The starting design is an antibody Fv modelled against a bacterial S-adenosylmethionine tRNA ribosyltransferase. It sits mainly on a helical patch of the target, held there by CDR-H2 and CDR-H3 with help from CDR-H1 and CDR-L3.

Target: MTKGNQIEAEIRRQTREHGPQASICPSEVARALAAPPPSEEWRTLLSAVRRAAVRLAEAGEIDILRKGKPADSATAKGVIRLRLRPPPDPA

Starting design: VH: QVQLQQWGAGLLKPSETLSLTCAVYGGSFSKYDWSWIRQPPGKGLEWIGEISGSGTTFRNPSLKSRVTMSVDTSKNQFSLKVSSVTAADTAVYFCARHTEEGLDFDVWGKGTTVTVSS VL: QSVLTQPPSASGTPGQRVSISCSGSSSNIGSNDVWWYQQLPGTAPKLLIFDDNERPSGVPDRFSGSKSGTSASLAISGLRSEDEADYYCAAPDSSTHANVFGTGTKVTVL

Backbone model:
């Protein structure tokens, strides 16, 4: 399994655990995947977590939030949070 | 409103250990990350490292061999130790709040002046 | 360690525009967003610009940020006496994973 696939799986797990009414931060994903303390590896993963979050947001699985509101995943800047996007209503 | 209050010994001799504590009032401890930043006299800012409310750290590689950071979640406090100090460690030391991925240090302590004698 | 280089000083008269450069590398400014801080004498720094060019609530729009390549710039238009302060850029560095501040610029209002 690729590192990108592992990161996407962890984002799905944490966003599903918290539900569509709460959000998580990318650092919580990185810390869950990195070697345990006293390792400081988790910080080296943050850019990969952000890229994986963009892929999931573009696939419609999550929202990327800026200041509590959904942002365009490709152009969102600054501090972000991640939240489960509920499936669209069936047509 | 969130306030940061900081304290610790201000005058040290070379080879001693610098020890500072920062207490968080009026806000969530667990939702943010906490940093130490220092400023030598007449010079710029240097980021020392960060610690989460759960105790996960990252220290500036330039300093990490001498830096230890810790949290006491029961008191909403986080601490800095810098071992083997020299005159180069003389600075004002700030604690600051930020989000987990940002450099948005939006709340700062007032600073603690630490002087290492020659 | 990586450092972000700023001019040591800049000056202008009230009403003028002052620009402060911040030079970095591909591993910091070239790969990451830039933050700016204002530090009034004897105080802790205050967040002025985040994410290259955004202002927190309460920061006047005469402060603006920009970035191109491995350099960033802070502009202060309509310079006022209360803008006399030290200004620092900051960015993460992707190679060290540390955060770095610029060397600082003292702005003097003449």
């Amino acid at each position: 399994m690729t590192k990108g696939n592992q990161i996407e799986a962890e984002i799905r797990r944490q966003t599903r655990e918290h539900g569509p009414q709460a959000s998580i931060c990318p650092s919580e994903v990185a810390r869950a995947l990195a070697a345990p303390p006293p390792s400081e590896e988790w910080r080296t993963l943050l850019s990969a977590v952000r890229r994986a979050a963009v892929r999931l947001a573009e696939a419609g699985e999550i929202d990327i939030l800026r200041k509590g509101k959904p942002a365009d995943s490709a152009t969102a800047k600054g501090v972000i949070r991640l939240r489960l996007r509920p499936p669209p209503d069936p047509a | 409103q969130v306030q940061l209050q900081q304290w610790g010994a201000g005058l040290l001799k070379p080879s001693e250990t610098l020890s500072l504590t920062c207490a968080v009032y009026g806000g969530s401890f667990s939702k943010y990350d906490w940093s130490w930043i220092r400023q030598p006299p007449g010079k710029g800012l240097e980021w020392i490292g960060e610690i989460s409310g759960s105790g996960t750290t990252f220290r500036n590689p330039s300093l990490k061999s001498r830096v230890t950071m810790s949290v006491d979640t029961s008191k909403n406090q986080f601490s800095l130790k810098v071992s083997s100090v020299t005159a180069a460690d003389t600075a004002v030391y700030f604690c600051a709040r930020h989000t987990e991925e940002g450099l948005d240090f939006d709340v700062w302590g007032k600073g603690t002046t630490v002087t290492v004698s020659s | 360690q990586s450092v972000l280089t700023q001019p040591p000083s800049a000056s202008g008269t009230p009403g003028q525009r002052v620009s402060i450069s911040c030079s970095g590398s591909s591993s910091n400014i070239g790969s990451n967003d830039v933050w700016w801080y204002q530090q009034l004498p004897g105080t802790a720094p205050k967040l002025l610009i985040f994410d290259d060019n955004e202002r927190p609530s309460g920061v006047p729009d005469r402060f603006s940020g920009s970035k191109s390549g491995t350099s960033a710039s802070l502009a202060i238009s309509g310079l006022r006496s209360e803008d006399e302060a030290d200004y620092y850029c900051a960015a993460p560095d992707s190679s060290t994973h540390a955060n770095v501040f610029g060397t600082g610029t003292k702005v003097t209002v003449l």

Binder residues carry H: or L: for the heavy or light chain and are numbered sequentially along each, while target residues have no prefix. H:D33 and H:E100 form salt bridges with R31, and H:E50 forms one with R43. The stretch from H:T56 to H:R59 lies along R31, E40, W42 and R43, and both L:H97 and L:N99 hydrogen-bond to R43. All structures and binding changes here are computed predictions, not lab measurements. Each step makes one or more swaps in the template, the best design so far.

Step 1 is H:R59→Y/L:D51→A. H:R59 holds E40 through a salt bridge and a backbone hydrogen bond, while L:D51, in CDR-L2, only grazes R66 and V79. Against the target, this form is predicted to perform worse than the template. It cannot be placed reliably, so its contacts are unknown. Tyrosine has no positive charge to offer E40, which may matter, but either swap could be responsible.

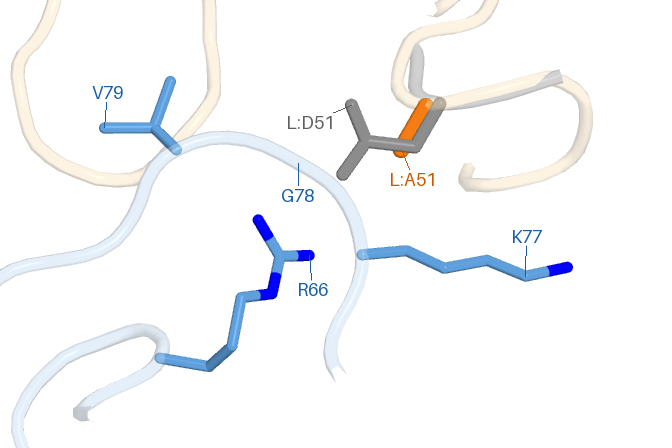
L:D51→A overlaid on the template's pose near R66 and V79, with the old side chain gray, the new one orange and target residues blue. Each close-up shows one of several predicted models, with close polar atoms joined by dashes; only those that persist from model to model count as bonds in the text.

Step 2 is L:N53→D, at a CDR-L2 position with no lasting target contact. The predicted effect on binding is neutral, and the template stays. The aspartate forms a salt bridge with K67, and neighbouring L:E54 comes to rest against the same lysine. An ion pair on a loop may gain little more than it costs to strip water from the charges.

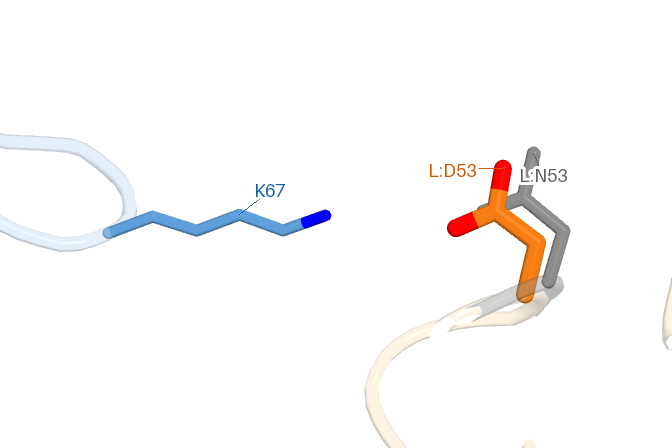
L:N53→D beside K67, with the template overlaid on the variant's pose.

Step 3 is H:D33→N/H:E100→Y. Both acids pair with R31, and H:E100 also touches C25 and S27 while lying close to the like-charged E28. The variant is predicted to bind about as well as the template and is not kept. H:N33 has no steady partner, and H:Y100 lies against S27, W42 and L46. New aromatic contact and relief from repulsion may offset the lost salt bridges.

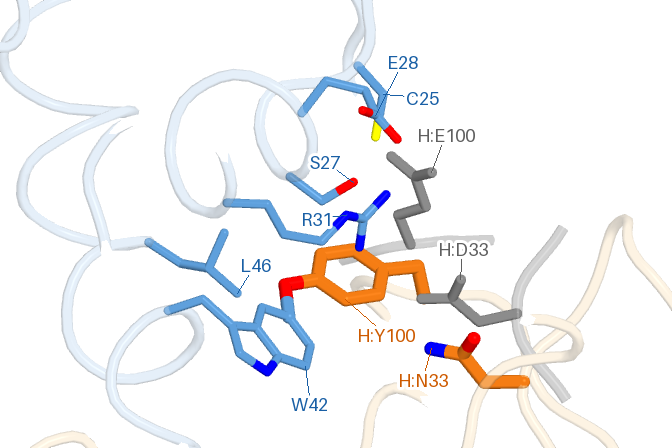
H:D33→N/H:E100→Y among S27, E28, R31, W42 and L46.

Step 4 is H:T57→N/L:D51→P. H:T57, in CDR-H2, hydrogen-bonds to E40 and, through its backbone, to W42, while L:D51 brushes R66 and V79. This form is expected to perform worse than the template. No dependable binding geometry emerges. Proline could distort CDR-L2, or asparagine could meet E40 less well, and the two effects cannot be separated.

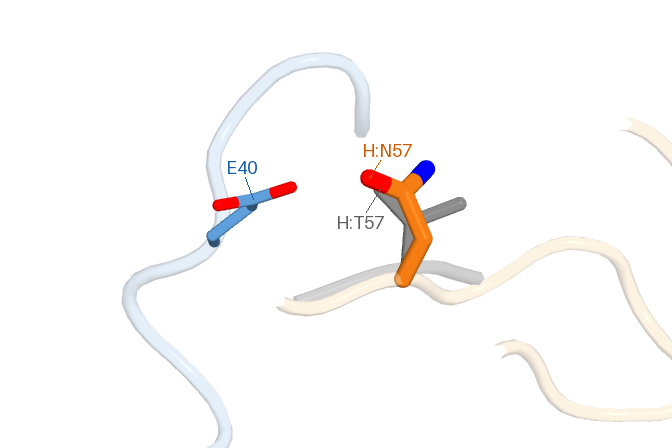
H:T57→N next to E40, overlaid on the template's pose.

Step 5 is H:T57→H alone, replacing the same threonine that bonds to E40 and W42. The computed effect on binding is positive, and the variant becomes the template. Histidine keeps both hydrogen bonds and lays its ring against P38 and E40, so it probably helps by covering more surface while remaining a polar partner. In CDR-H3, H:E100 now touches E28, and H:E101 meets C25 and bonds to the backbone of S27.

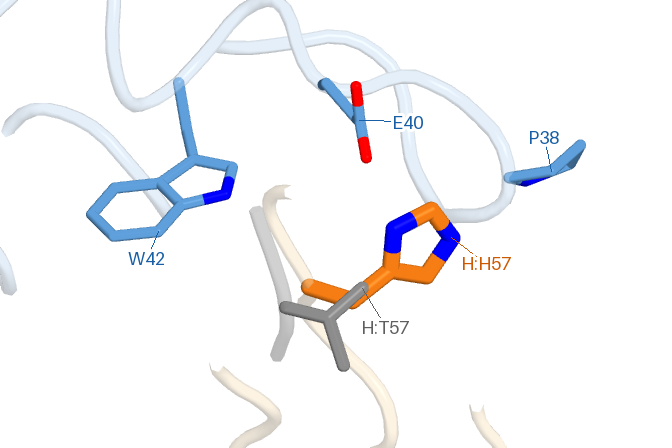
H:T57→H with P38, E40 and W42.

Step 6 is L:D51→I. In the new template this aspartate sits at the fringe of R66, K67 and V79. The variant is predicted to bind far less avidly than the template and has no reliable placement. Such faint contacts do not explain so large a loss. One possibility is that isoleucine, which branches right next to the backbone, fits this part of CDR-L2 poorly.

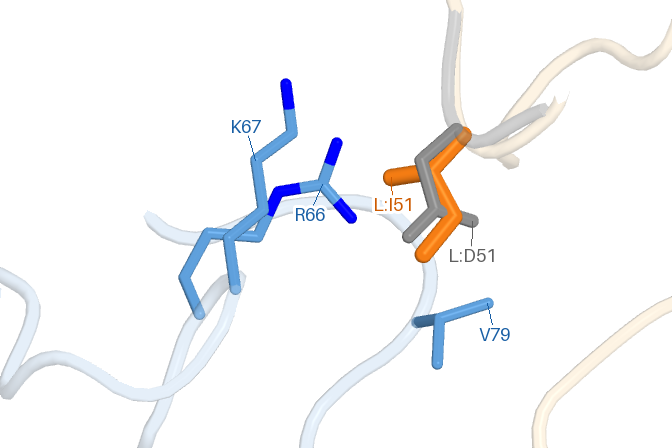
L:D51→I near R66, K67 and V79, overlaid on the template's pose.

Step 7 repeats L:N53→D, now in a setting where the asparagine hydrogen-bonds to K67. Against the target, this form is modelled as performing on a par with the template, and it is not carried forward. The hydrogen bond becomes a salt bridge, apparently an exchange of one polar contact for another of similar worth.

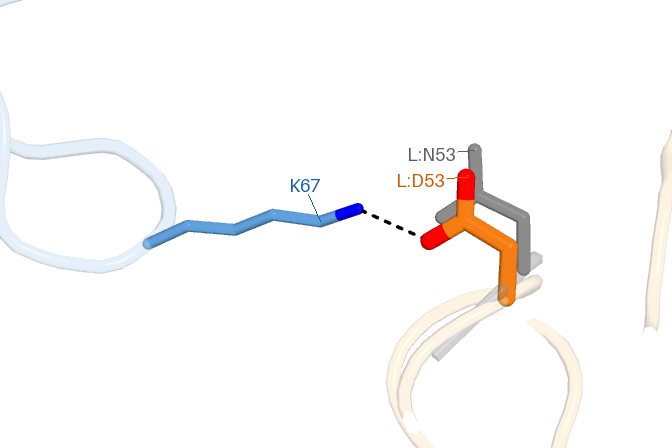
L:N53→D facing K67.

Step 8 is H:E101→D. This CDR-H3 glutamate rests against C25 and P26 and hydrogen-bonds to both the backbone and the side chain of S27. The predicted effect on binding is strongly negative, and the complex is left uncertain. Aspartate keeps the charge but is one methylene shorter, which suggests that the acid needs its full reach here.

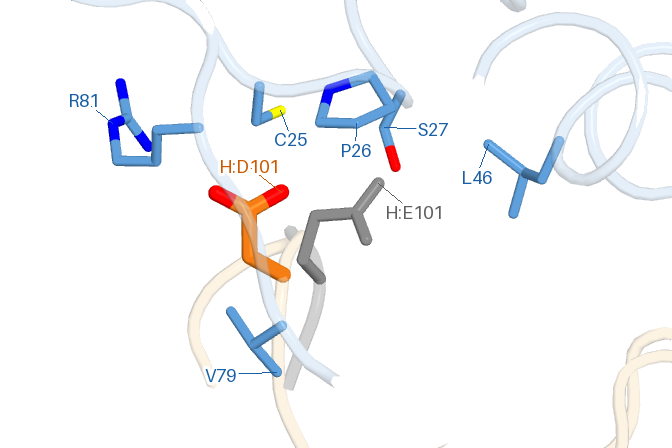
H:E101→D near C25, P26, S27 and R81, overlaid on the template's pose.

Step 9 is H:R59→K/H:E101→M, changing the arginine paired with E40 and the glutamate bonded to S27. The variant is expected to bind far less avidly than the template, and its contacts cannot be assigned. Methionine offers length without a carboxylate, so together with step 8 this hints that H:E101 needs both. Lysine may contribute too, since it keeps arginine's charge but lacks its broad hydrogen-bonding head.

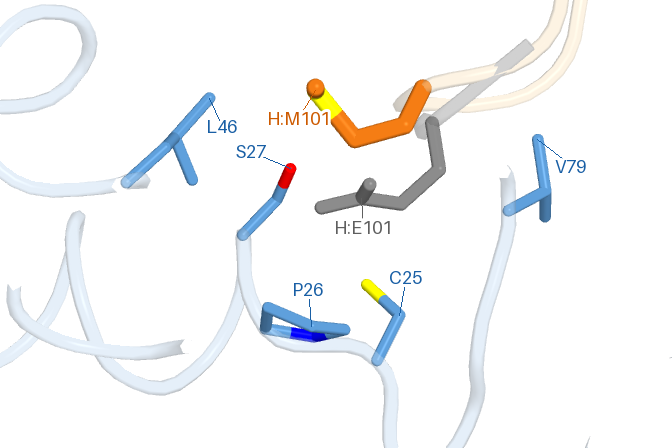
H:E101→M near C25, P26 and S27, overlaid on the template's pose.

Step 10 is L:D52→A, at a CDR-L2 aspartate that forms a salt bridge with R66. In the prediction, this form performs far worse than the template and finds no settled position. Alanine can neither reach the arginine nor balance its charge. Because the swap is made alone, it suggests that this pairing helps anchor the light chain on the target loop.

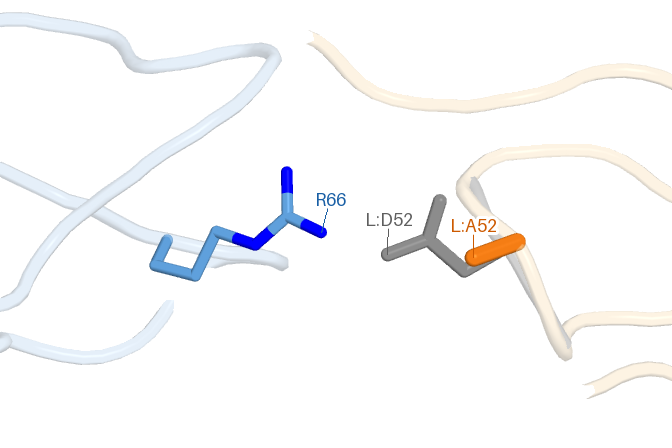
L:D52→A opposite R66, overlaid on the template's pose.

Step 11 is L:D51→I/L:N53→D. L:D51 skims R66, K67 and V79, and L:N53 hydrogen-bonds to K67. The modelled effect on binding is strongly negative, with no trustworthy view of the interface. Steps 6 and 7 test each swap alone on this template, and they point to isoleucine as the likely cause. An acid two positions along does not compensate.

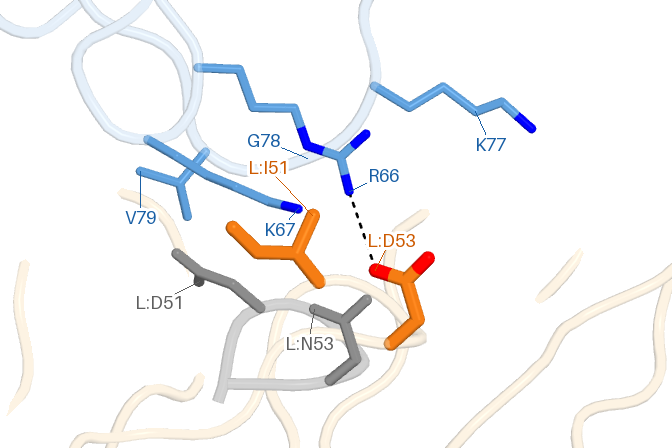
L:D51→I/L:N53→D with R66, K67 and V79.

Step 12 is L:D52→H/L:H97→E. L:D52 pairs with R66, while L:H97, in CDR-L3, lies against R43 and T44 and bonds to R43 through its backbone. The variant is predicted to bind far less avidly than the template, and how it would sit is unclear. Losing the acid at L:D52 could be enough, as in step 10, so little can be inferred about the glutamate.

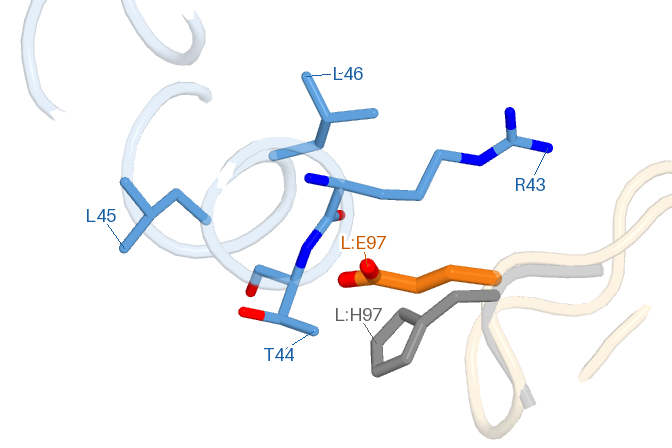
L:H97→E near R43 and T44, overlaid on the template's pose.

Step 13 is H:F58→Y. This CDR-H2 ring nestles against E40, W42 and R43 on a target helix. The tyrosine form is computed to perform far worse than the template and yields no reliable complex. The only addition is a hydroxyl, which may crowd a snug site or become buried without a hydrogen-bond partner.

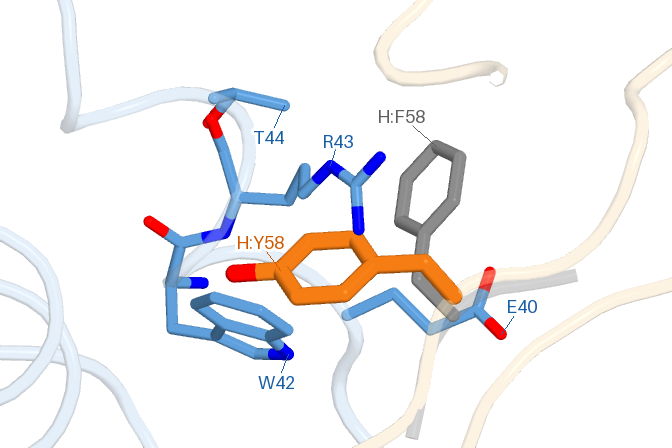
H:F58→Y among E40, W42 and R43, overlaid on the template's pose.

Step 14 is H:F58→W/L:D52→Q, changing that same ring beside E40, W42 and R43 along with the acid paired with R66. The expected effect on binding is strongly negative, and the new contacts are unresolved. Tryptophan may be too bulky, and glutamine cannot form the salt bridge. Both positions are sensitive to single swaps, so neither can be given all the blame.

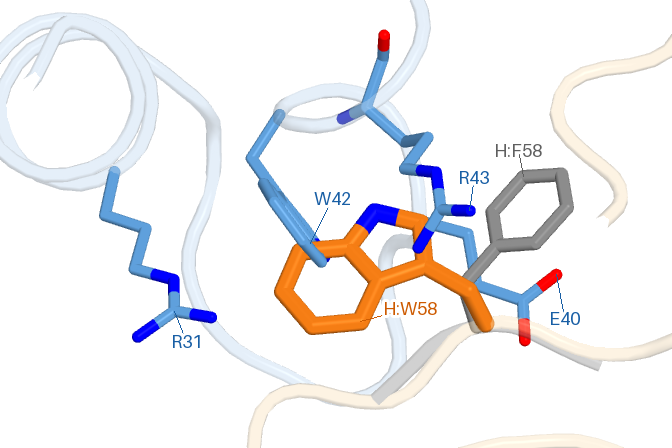
H:F58→W among R31, E40, W42 and R43, overlaid on the template's pose.

Step 15 is L:S31→D/L:N53→D. L:S31, in CDR-L1, just reaches G78, and L:N53 hydrogen-bonds to K67. The variant is predicted to bind more avidly than the template and replaces it. L:D53 forms a salt bridge with K67, L:D31 lightly contacts K77 and G78, and L:H97 loses its packing against R43. Since L:N53→D alone is neutral, the gain probably comes from L:D31 or from the combination. Its slight contacts explain little, though longer-range attraction to K77 is plausible.

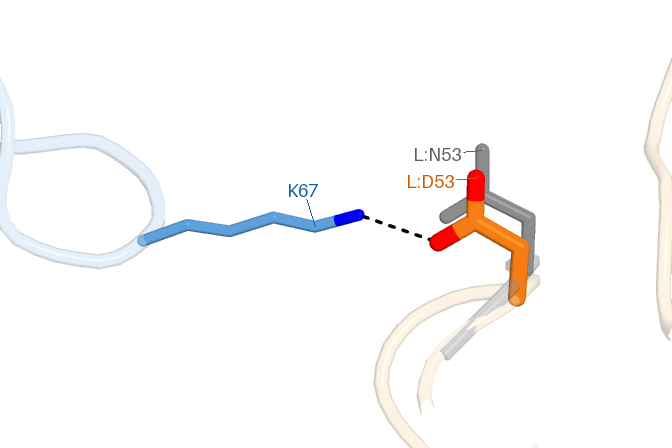
L:N53→D alongside K67.

Step 16 is H:T56→S/H:R59→Y. H:T56 leans on R31 and W42, and H:R59 has its salt bridge and backbone hydrogen bond to E40. Against the target, this form is predicted to perform worse than the template. Serine keeps the threonine's partners, but tyrosine retains only the backbone bond. H:H57 also trades its hydrogen bond to E40 for one to the backbone of P38. A looser hold on E40 is the likeliest reason, although neither swap is isolated.

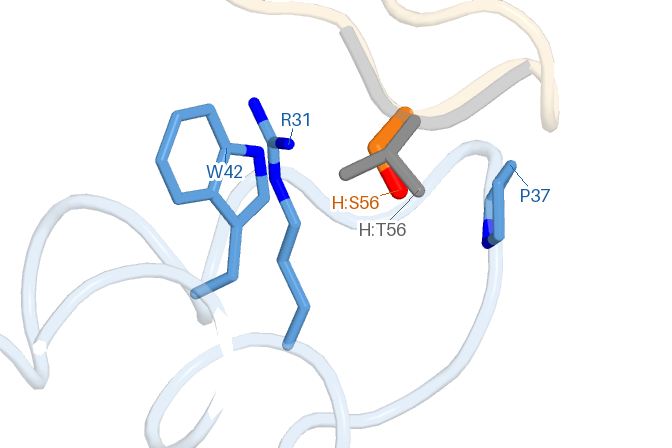
H:T56→S with R31, P37 and W42.

Step 17 is L:D51→L. In this template the aspartate bonds to K67 through its backbone. The computed effect on binding is positive, and the swap is kept. Leucine preserves that bond and fits against K67 and V79, while L:D31 gains a backbone-to-backbone hydrogen bond with G78. Leucine branches farther from the backbone than isoleucine, which may let it reach this nonpolar surface without crowding the loop. The two are tested on different templates, however, so the surroundings may also matter.

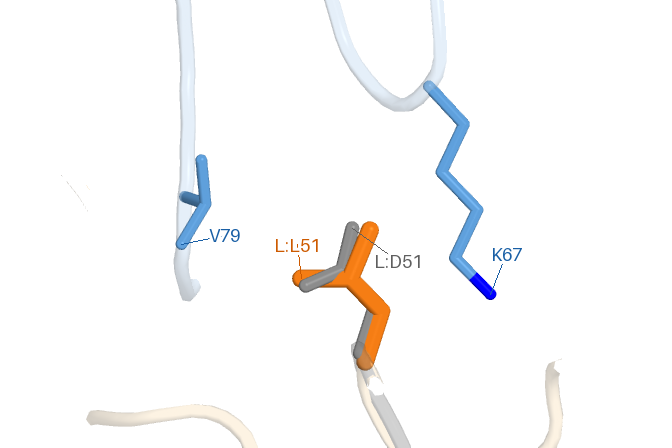
L:D51→L with K67 and V79.

Step 18 is H:H57→T/H:R59→Y. The histidine covers P38 and hydrogen-bonds to E40, and the arginine forms a salt bridge with that same glutamate. The variant is expected to bind far less avidly than the template. Only the backbone hydrogen bonds survive, from H:T57 to W42 and from H:Y59 to E40. Removing both side-chain links to E40 probably accounts for the drop, in line with steps 5 and 16.

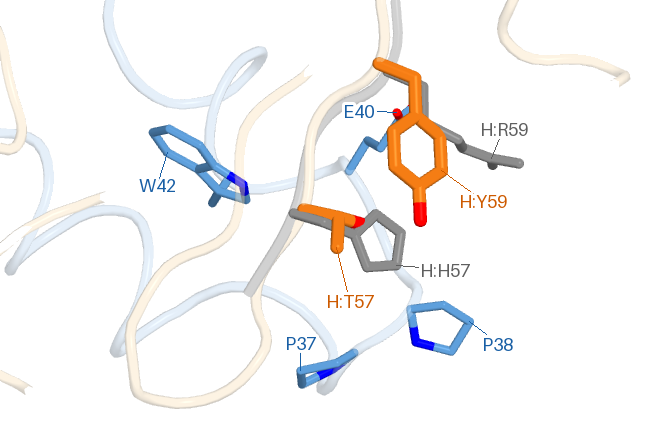
H:H57→T/H:R59→Y with P37, P38, E40 and W42.

The best design overall is the template from step 17, which carries H:T57→H/L:S31→D/L:D51→L/L:N53→D. It is predicted to bind far better than the starting design, and its interface is modelled with confidence.

Final design: VH: QVQLQQWGAGLLKPSETLSLTCAVYGGSFSKYDWSWIRQPPGKGLEWIGEISGSGTHFRNPSLKSRVTMSVDTSKNQFSLKVSSVTAADTAVYFCARHTEEGLDFDVWGKGTTVTVSS VL: QSVLTQPPSASGTPGQRVSISCSGSSSNIGDNDVWWYQQLPGTAPKLLIFLDDERPSGVPDRFSGSKSGTSASLAISGLRSEDEADYYCAAPDSSTHANVFGTGTKVTVL

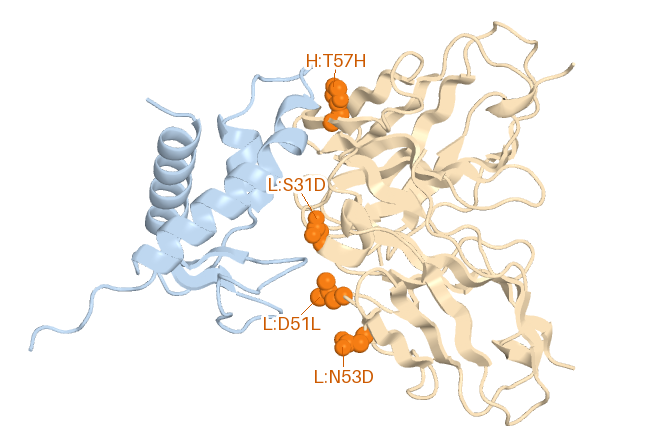
The whole final complex, with the target pale blue, the binder pale orange and the side chains that differ from the start as orange spheres.

The predictions favor a binder that fits CDR-H2 closely around E40, W42 and R43, with histidine at H:57, phenylalanine at H:58 and probably arginine at H:59, although that arginine is never swapped alone. They also favor a full-length glutamate at H:101, which in the final model touches C25 and V79 and pairs with R81. On the light chain, the target's basic loops suit acids: aspartate at L:52 for R66 above all, and aspartates at L:31 and L:53 taken together. Beside them, leucine at L:51 supplies nonpolar contact with K67 and V79. The salt bridges from H:E50 to R43, L:D33 to R66 and L:E54 to K67 fit this pattern but are untested, and those to R31 appear replaceable when an aromatic contact comes in exchange.

The predictions argue against enlarging the ring at H:58, shortening the acid at H:101, removing the charge at L:52, placing isoleucine at L:51 or stripping E40 of its side-chain partners. Even a conservative swap can be costly on this surface, where reach and shape appear to matter as much as charge.